The starting design is a 71-residue helical minibinder, modelled against a DUF1684 domain-containing protein from the Bacteroidota/Chlorobiota group. Nothing here was measured: both the structures and the outcomes are a model's predictions.

Starting binder: MSEEDELEIRKAFQRMFMARLKAAKAELRRQFEERGITDPGEQRYGLSLFRARLKHQRREVYEALIEELKQ

Target: MKSKIVLLLLVLFLVSCGKQYTPEQQKYIASIEQQRKEKDEAMKNDADSPFNQEPKQHFEPLKYFDIDPDFVFKSKLTEFESKDTISVYGTKGEERKVARFGYVTISFQNKNYKMNVYNGTSRSGENYYSLWFTDKTTGEETYGVGRYLDFELNADNNFLYTIDFNLAYSPYCSYSPKYSCAVPTKDDYLDIAVKAGEKNFHN

Backbone model:
Amino acid sequence: MKSKIVLLLLVLFLVSCGKQYTPEQQKYIASIEQQRKEKDEAMKNDADSPFNQEPKQHFEPLKYFDIDPDFVFKSKLTEFESKDTISVYGTKGEERKVARFGYVTISFQNKNYKMNVYNGTSRSGENYYSLWFTDKTTGEETYGVGRYLDFELNADNNFLYTIDFNLAYSPYCSYSPKYSCAVPTKDDYLDIAVKAGEKNFHN
Amino acid sequence: MSEEDELEIRKAFQRMFMARLKAAKAELRRQFEERGITDPGEQRYGLSLFRARLKHQRREVYEALIEELKQ
Repeated sequence: MKSKIVLLLLVLFLVSCGKQYTPEQQKYIASIEQQRKEKDEAMKNDADSPFNQEPKQHFEPLKYFDIDPDFVFKSKLTEFESKDTISVYGTKGEERKVARFGYVTISFQNKNYKMNVYNGTSRSGENYYSLWFTDKTTGEETYGVGRYLDFELNADNNFLYTIDFNLAYSPYCSYSPKYSCAVPTKDDYLDIAVKAGEKNFHN
Repeated sequence: MSEEDELEIRKAFQRMFMARLKAAKAELRRQFEERGITDPGEQRYGLSLFRARLKHQRREVYEALIEELKQ
């Protein structure tokens, strides 16, 4: 009787090992699904959408990898002592100047990967920060230029940033010729298959 | 020209773009080997720049053709 109960529990455990998510992970997945629905609605209907700006583009719902909680990472920002200005190029060929501000680090399959954070200045004098990457999926399952993550600098030097590849997106130049996007440099390549976030679907 | 006709032309250009991209990627990979460029980040950067350039050229050709057909 006791060994039959243990065997049943082992079978239930083995069956549940695969895609079993904790309640916290289930809440996270639902939040990403909701954000994706809202993004589709905005892309379809907002005047500022890359589909609705001239030249207008045919809208179809965006495509994504399945949400994978294992592609969520935590890192402090390591600020470079010397912030070198480098050239990056837009998809239309224009040169842009940005500063190498610092980097975050992700740990994947027992290897560390640095992701540079770049700093630019808008026309209004506001600092902005950019986090972009290419990986083994680039030009295959994902946009052939690369993908972006939003980054907002925190005033706390000890702040623990969330680097969530389920939020990785194709920049607007993937949808419309109106836009020119910074092309991630050779130093922004991740030698991993980042199977999370937005996929390339009809361009 | 009808909207249906324009959609069919757009699909044809997309197929042509994908074929050109595939052939050009193969040639770029051969040149990486010949020049001893083995760093995957360097290779990826070259492919990203090339894709951006090819897409720009495709758009120009497509727009010229559509304008001609509307006359």

The binder's second helix makes most of the contact, running from Pro40, against target Tyr189, to Arg59, against target Pro177. From the first helix, Lys25 hydrogen-bonds to the backbone of target Gly139. Each design mutates the current lead, the best binder so far, which changes only when a design improves on it.

What does Pro40→Leu + Gly41→Phe do? Pro40 rests on target Tyr189, and Gly41 grazes target Lys186 and Tyr189. By the model, this design is far less likely to bind. It cannot be placed reliably, perhaps because a ring does not fit where glycine sat, though either mutation could be responsible.

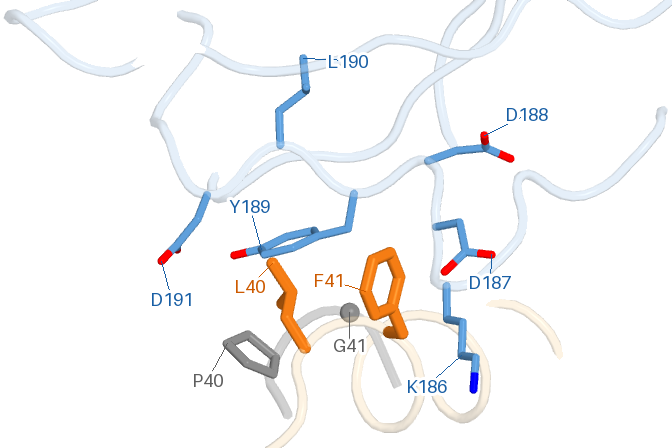
Pro40→Leu + Gly41→Phe is overlaid on the lead's pose, with old side chains gray, new ones orange and target residues, including Lys186 and Tyr189, blue. Throughout, dashed lines are the polar contacts of just the one model drawn; the text goes by what most predictions agree on, which may be fewer bonds.

How does Ser48→Tyr + Arg59→Lys fare? Ser48 hydrogen-bonds to the backbone of target Gly144 and Val145, while Arg59 leans on target Pro177. Predicted binding becomes far less likely, and no dependable arrangement emerges. Lysine keeps the positive charge, so the bulky tyrosine is the stronger suspect.

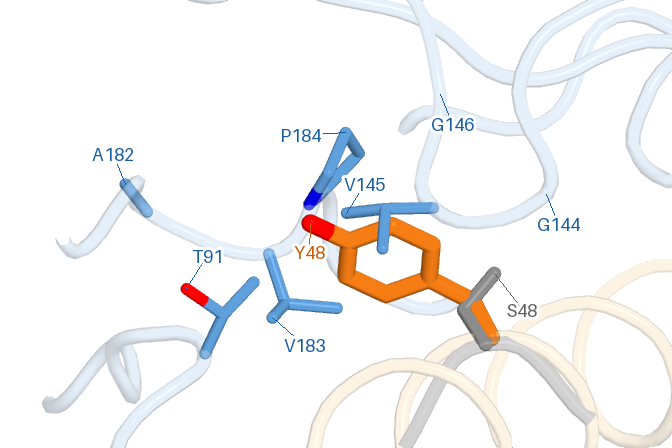
Ser48→Tyr is overlaid on the lead's pose near target Gly144, Val145 and Val183.

What about Gln14→Val? Gln14, in the first helix, only brushes target Asn203. The model finds binding about as likely as before. Valine settles against that asparagine, binder Leu7 meets target His58, and binder Lys25 forms a salt bridge with target Glu140. These added contacts bring no evident benefit, and the mutation is not kept.

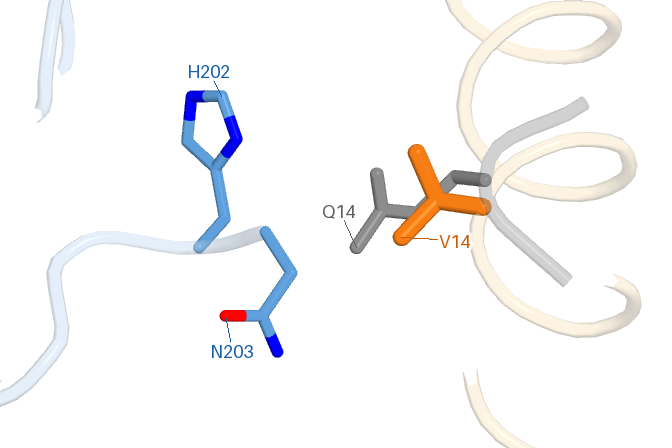
Gln14→Val is shown beside target His202 and Asn203.

What follows from Gly41→Trp + Leu49→Met? Gly41 lies at the edge of target Lys186 and Tyr189, and Leu49 sits against target Val183. The design is much less likely to bind, according to the model, which finds no secure placement. Tryptophan may crowd the target, or methionine may fit the valine less well.

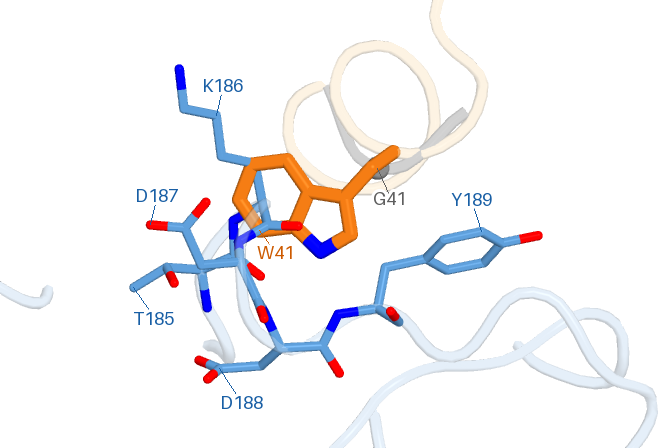
Gly41→Trp is superimposed on the lead's pose near target Lys186 and Tyr189.

What does Ser48→Tyr do alone? The serine nestles against target Val145 and bonds to that loop's backbone. Binding is far less likely in the prediction, with no trustworthy pose. This mutation is therefore enough to do the damage, probably because the large ring cannot fit where helix and loop approach so closely.

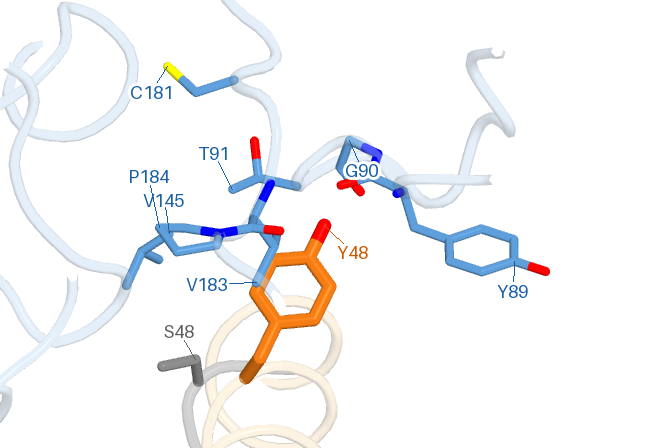
Ser48→Tyr is laid over the lead's pose among target Thr91, Val145 and Pro184.

How does the model respond to Ala52→Glu + Lys55→Thr? Ala52 touches target Thr91, and Lys55 hydrogen-bonds to the backbone of target Ser174. It rates the pair far less likely to bind and leaves the docking uncertain. Glutamate may push a charge into a tight space, and threonine may be too short to reach the backbone; the effects cannot be separated.

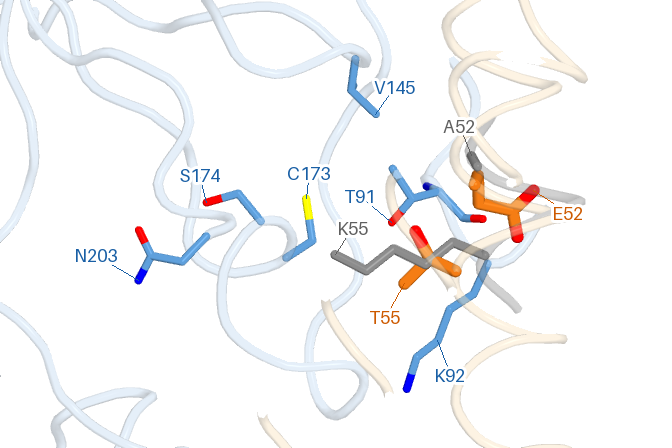
Ala52→Glu + Lys55→Thr appears with target Thr91, Lys92, Cys173 and Ser174.

What happens with Gly41→Tyr + Leu49→Ile? Gly41 skims target Lys186 and Tyr189, while Leu49 contacts target Val183. The modelled chance of binding falls sharply, and no clear pose remains. Every aromatic tried at binder position 41 has fared this way, which suggests limited room, although each came with another mutation.

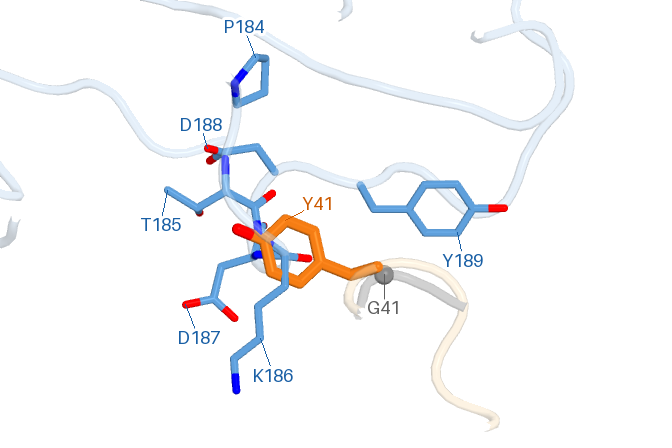
Gly41→Tyr is overlaid on the lead's pose beside target Lys186, Asp188 and Tyr189.

Where does Pro40→Val + Tyr45→Gln land? Pro40 meets target Tyr189, and Tyr45 lies along target Val183, Pro184, Thr185 and Lys186. This design is far less likely to bind, by the model, and its position is unresolved. Losing the tyrosine's broad packing surface is a plausible cause, though it is not tested alone.

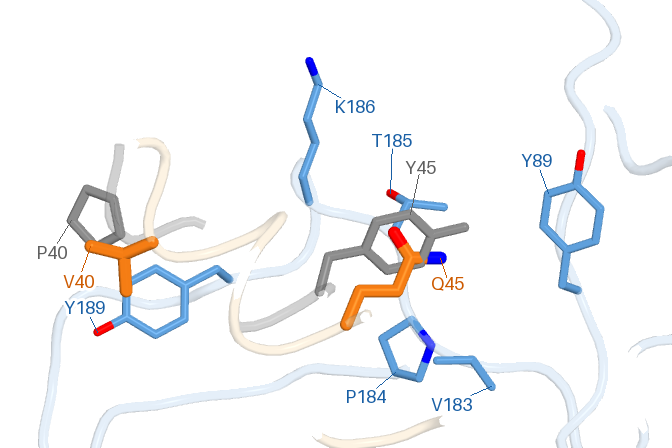
Pro40→Val + Tyr45→Gln is shown with target Val183 through Lys186 and Tyr189.

What comes of Gly41→Asp + Arg44→Gln? Gly41 is just within reach of target Lys186 and Tyr189. Arg44 lies against target Thr134, Thr138 and Tyr189 and hydrogen-bonds to the backbone of target Thr138 and Gly144. The prediction makes binding far less likely, with no settled placement. Aspartate may be unwelcome near target Asp188, but the pair leaves the cause open.

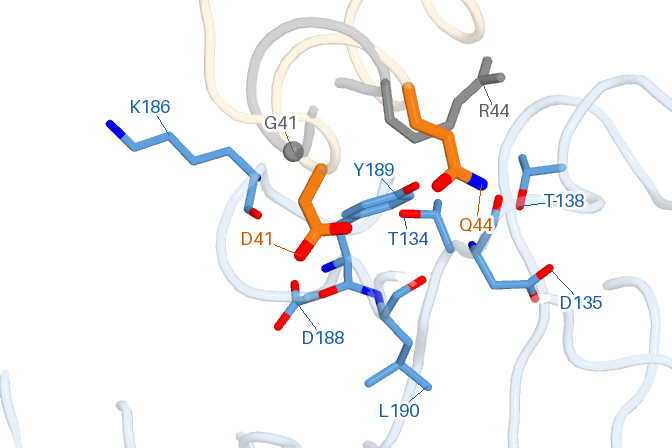
Gly41→Asp + Arg44→Gln is laid over the lead's pose near target Thr138, Asp188 and Tyr189.

And Arg44→Gln + Arg59→Asp? Arg44 holds the same threonine and tyrosine patch, and Arg59 touches target Pro177. The model judges this design far more likely to bind, and it becomes the current lead. Gln44 still rests on target Thr134, Thr138 and Tyr189, without the backbone bonds, and Asp59 stays against target Pro177.

The contacts do not explain the gain, and neither mutation can take sole credit; shedding positive charge may help. Since Gln44 is acceptable here, Gly41→Asp looks the likelier problem in the previous design.

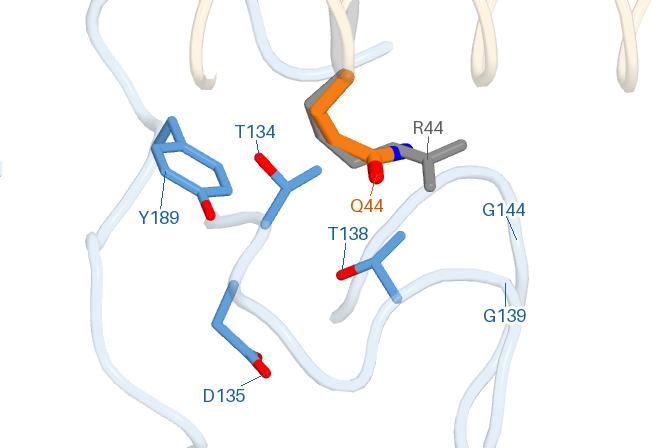
Arg44→Gln is shown among target Thr134, Thr138 and Tyr189.

What is the effect of Met18→Val + Glu63→Met? In the current lead, Met18 contacts target Asn203 and Glu63 contacts target Pro55. The predicted likelihood of binding hardly moves, so neither is kept. Valine only brushes the asparagine, while methionine retains the proline contact, suggesting that these outlying positions are tolerant.

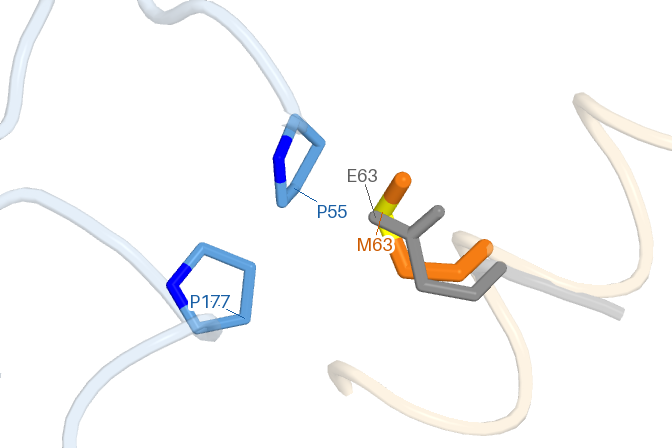
Glu63→Met appears beside target Pro55 and Pro177.

How does Arg51→Tyr compare? Arg51 lies against target Gly144. The design is more likely to bind, by the model, and takes over as the current lead. Tyrosine spreads across target Tyr143, Gly144 and Val145, and binder Glu63 gains contact with target Pro177. A flat ring probably covers this loop better than a flexible, charged chain.

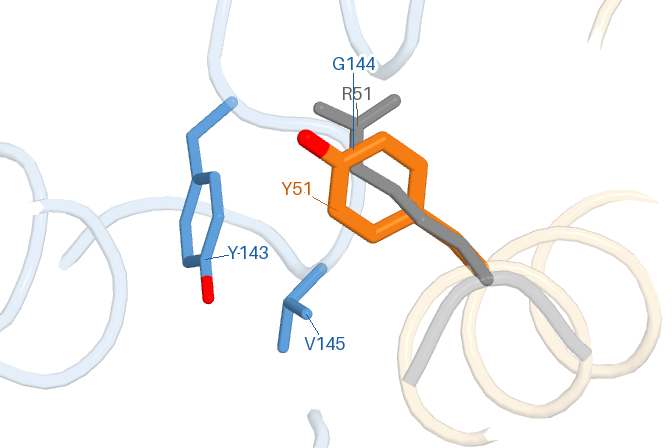
Arg51→Tyr is shown with target Tyr143, Gly144 and Val145.

What does Ser48→Leu bring? Serine's hydroxyl bonds to the backbone of target Gly144 and Val145. Binding becomes less likely in the model. Leucine reaches target Thr134, Val145, Val183 and Pro184, but the hydrogen bonds go, and binder Tyr45 and Leu49 both lose target Val183. The larger side chain seems to wedge its neighbours away, so touching more residues need not mean fitting better.

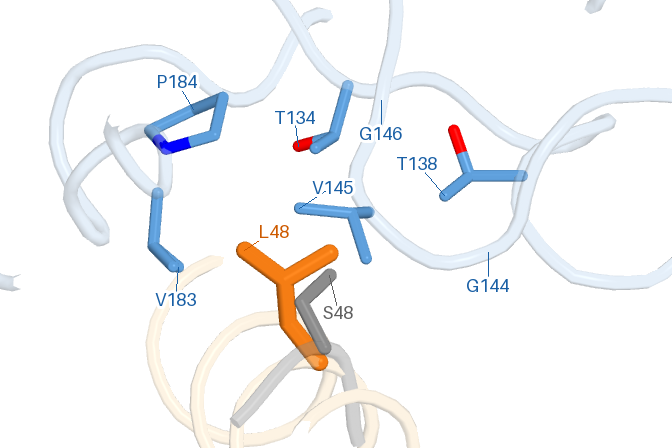
Ser48→Leu appears among target Thr134, Val145, Val183 and Pro184.

What about Phe50→Leu + Tyr62→Gln? Both sit in the second helix, with no consistent target contact. The model rates the design more likely to bind, making it the current lead. The new residues also stay clear of the target, and binder Tyr45 loses target Val183, so contacts do not explain the result. One or both mutations may help the binder's own fold.

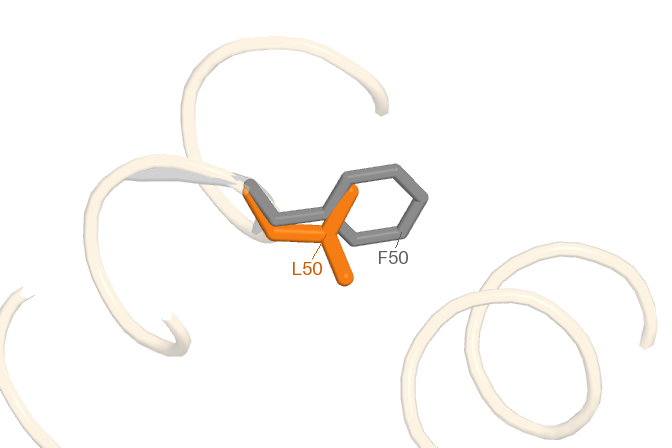
Phe50→Leu is shown with no target residue near enough to draw.

How does Gln44→Met + Ser48→Thr turn out? Gln44 sits on target Thr134, Thr138 and Tyr189, and Ser48 bonds to target Gly144 and Val145. Modelled binding is about equally likely, and the current lead stays. Methionine covers the same patch, while threonine touches target Val145 without the hydrogen bonds. Small size may matter more than those bonds at binder position 48.

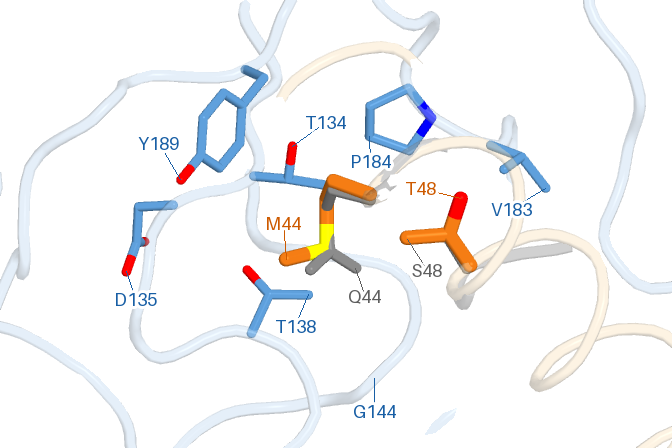
Gln44→Met + Ser48→Thr is shown near target Thr134, Thr138, Gly144 and Tyr189.

What happens with Tyr45→Trp? Tyr45 now lies along target Pro184, Thr185 and Lys186. The model sees no real change in the chance of binding, so tyrosine stays. Tryptophan keeps target Thr185 and Lys186, while binder Arg29 loses its salt bridge to target Glu140. Another aromatic ring apparently serves about as well.

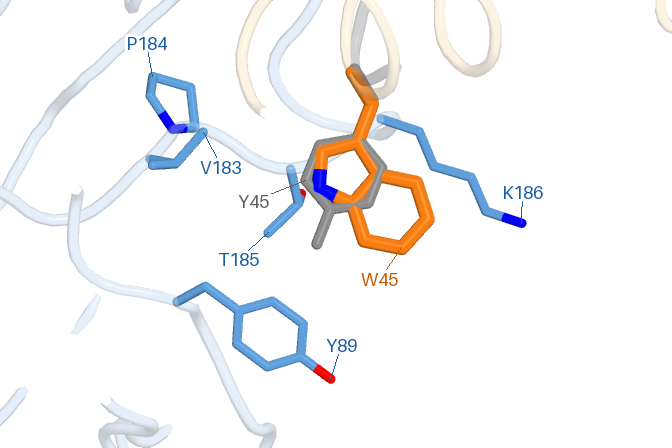
Tyr45→Trp appears beside target Pro184, Thr185 and Lys186.

How does Pro40→Ile + Glu42→Asp fare? Pro40 leans on target Tyr189, and Glu42 grazes target Lys186. This design is about as likely to bind as the current lead, by the model, and is set aside. Isoleucine keeps the tyrosine contact, and aspartate forms a salt bridge with the lysine, which may be too exposed to water to add much.

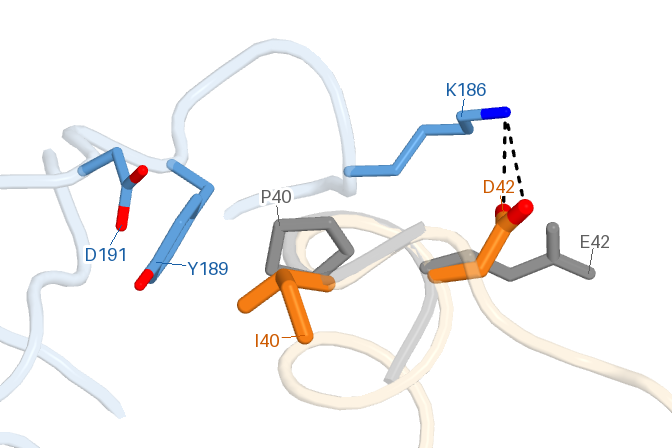
Pro40→Ile + Glu42→Asp is shown with target Lys186, Tyr189 and Asp191.

What does Glu6→Asp + Gln44→Val do? Glu6, in the first helix, lightly touches target Lys56, and Gln44 covers target Thr134, Thr138 and Tyr189. The predicted chance of binding is essentially unchanged, and neither mutation is kept. Valine holds the same patch, Asp6 and binder Leu7 hydrogen-bond to target His58, and binder Tyr45 regains target Val183. Binder Ser48 loses its hold on target Val145, so gains and losses may cancel.

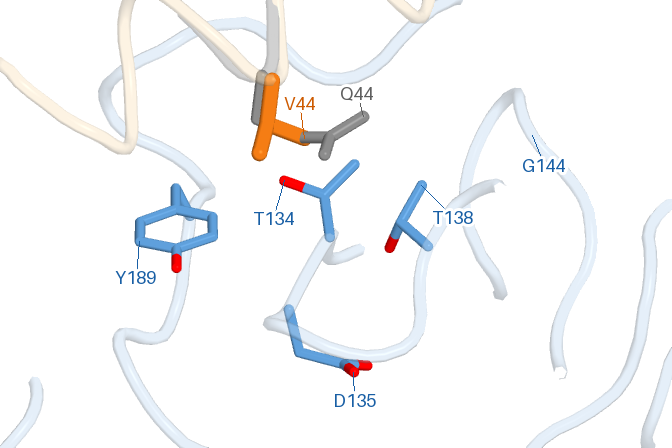
Gln44→Val appears among target Thr134, Thr138 and Tyr189.

The best design overall carries Arg44→Gln + Phe50→Leu + Arg51→Tyr + Arg59→Asp + Tyr62→Gln. By the model, it is far more likely to bind than the start, and its interface is predicted with confidence.

Final binder: MSEEDELEIRKAFQRMFMARLKAAKAELRRQFEERGITDPGEQQYGLSLLYARLKHQRDEVQEALIEELKQ

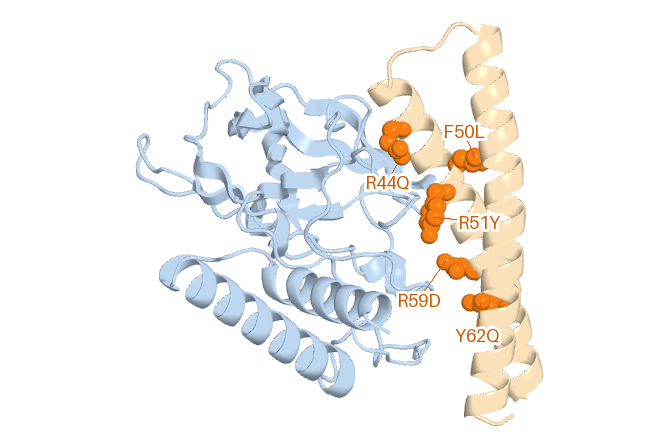
The whole final complex is shown with the target pale blue, the binder pale orange and the side chains that differ from the start as orange spheres.

For this target, the predictions favor a helix laid across its loops, with aromatic rings at binder position 45, along target Pro184 to Lys186, and position 51, over target Tyr143 to Val145. Binder position 48 should be small, serine or threonine. Position 44 accepts uncharged glutamine, methionine or valine against target Thr134, Thr138 and Tyr189, and position 40 takes proline or isoleucine. Gln44 with Asp59 is strongly favored over arginines at both sites, and Leu50 with Gln62 helps from outside the interface.

The best design also keeps binder Leu49 on target Val183, Ala52 on target Thr91 and Lys55 at the backbone of target Cys173, while binder Lys25 and Arg29 pair with target Glu140. The predictions argue against leucine and especially tyrosine at binder position 48. On the weaker evidence of paired mutations, they also disfavor an aromatic or aspartate in place of Gly41, loss of the ring at position 45, and Glu52 together with Thr55.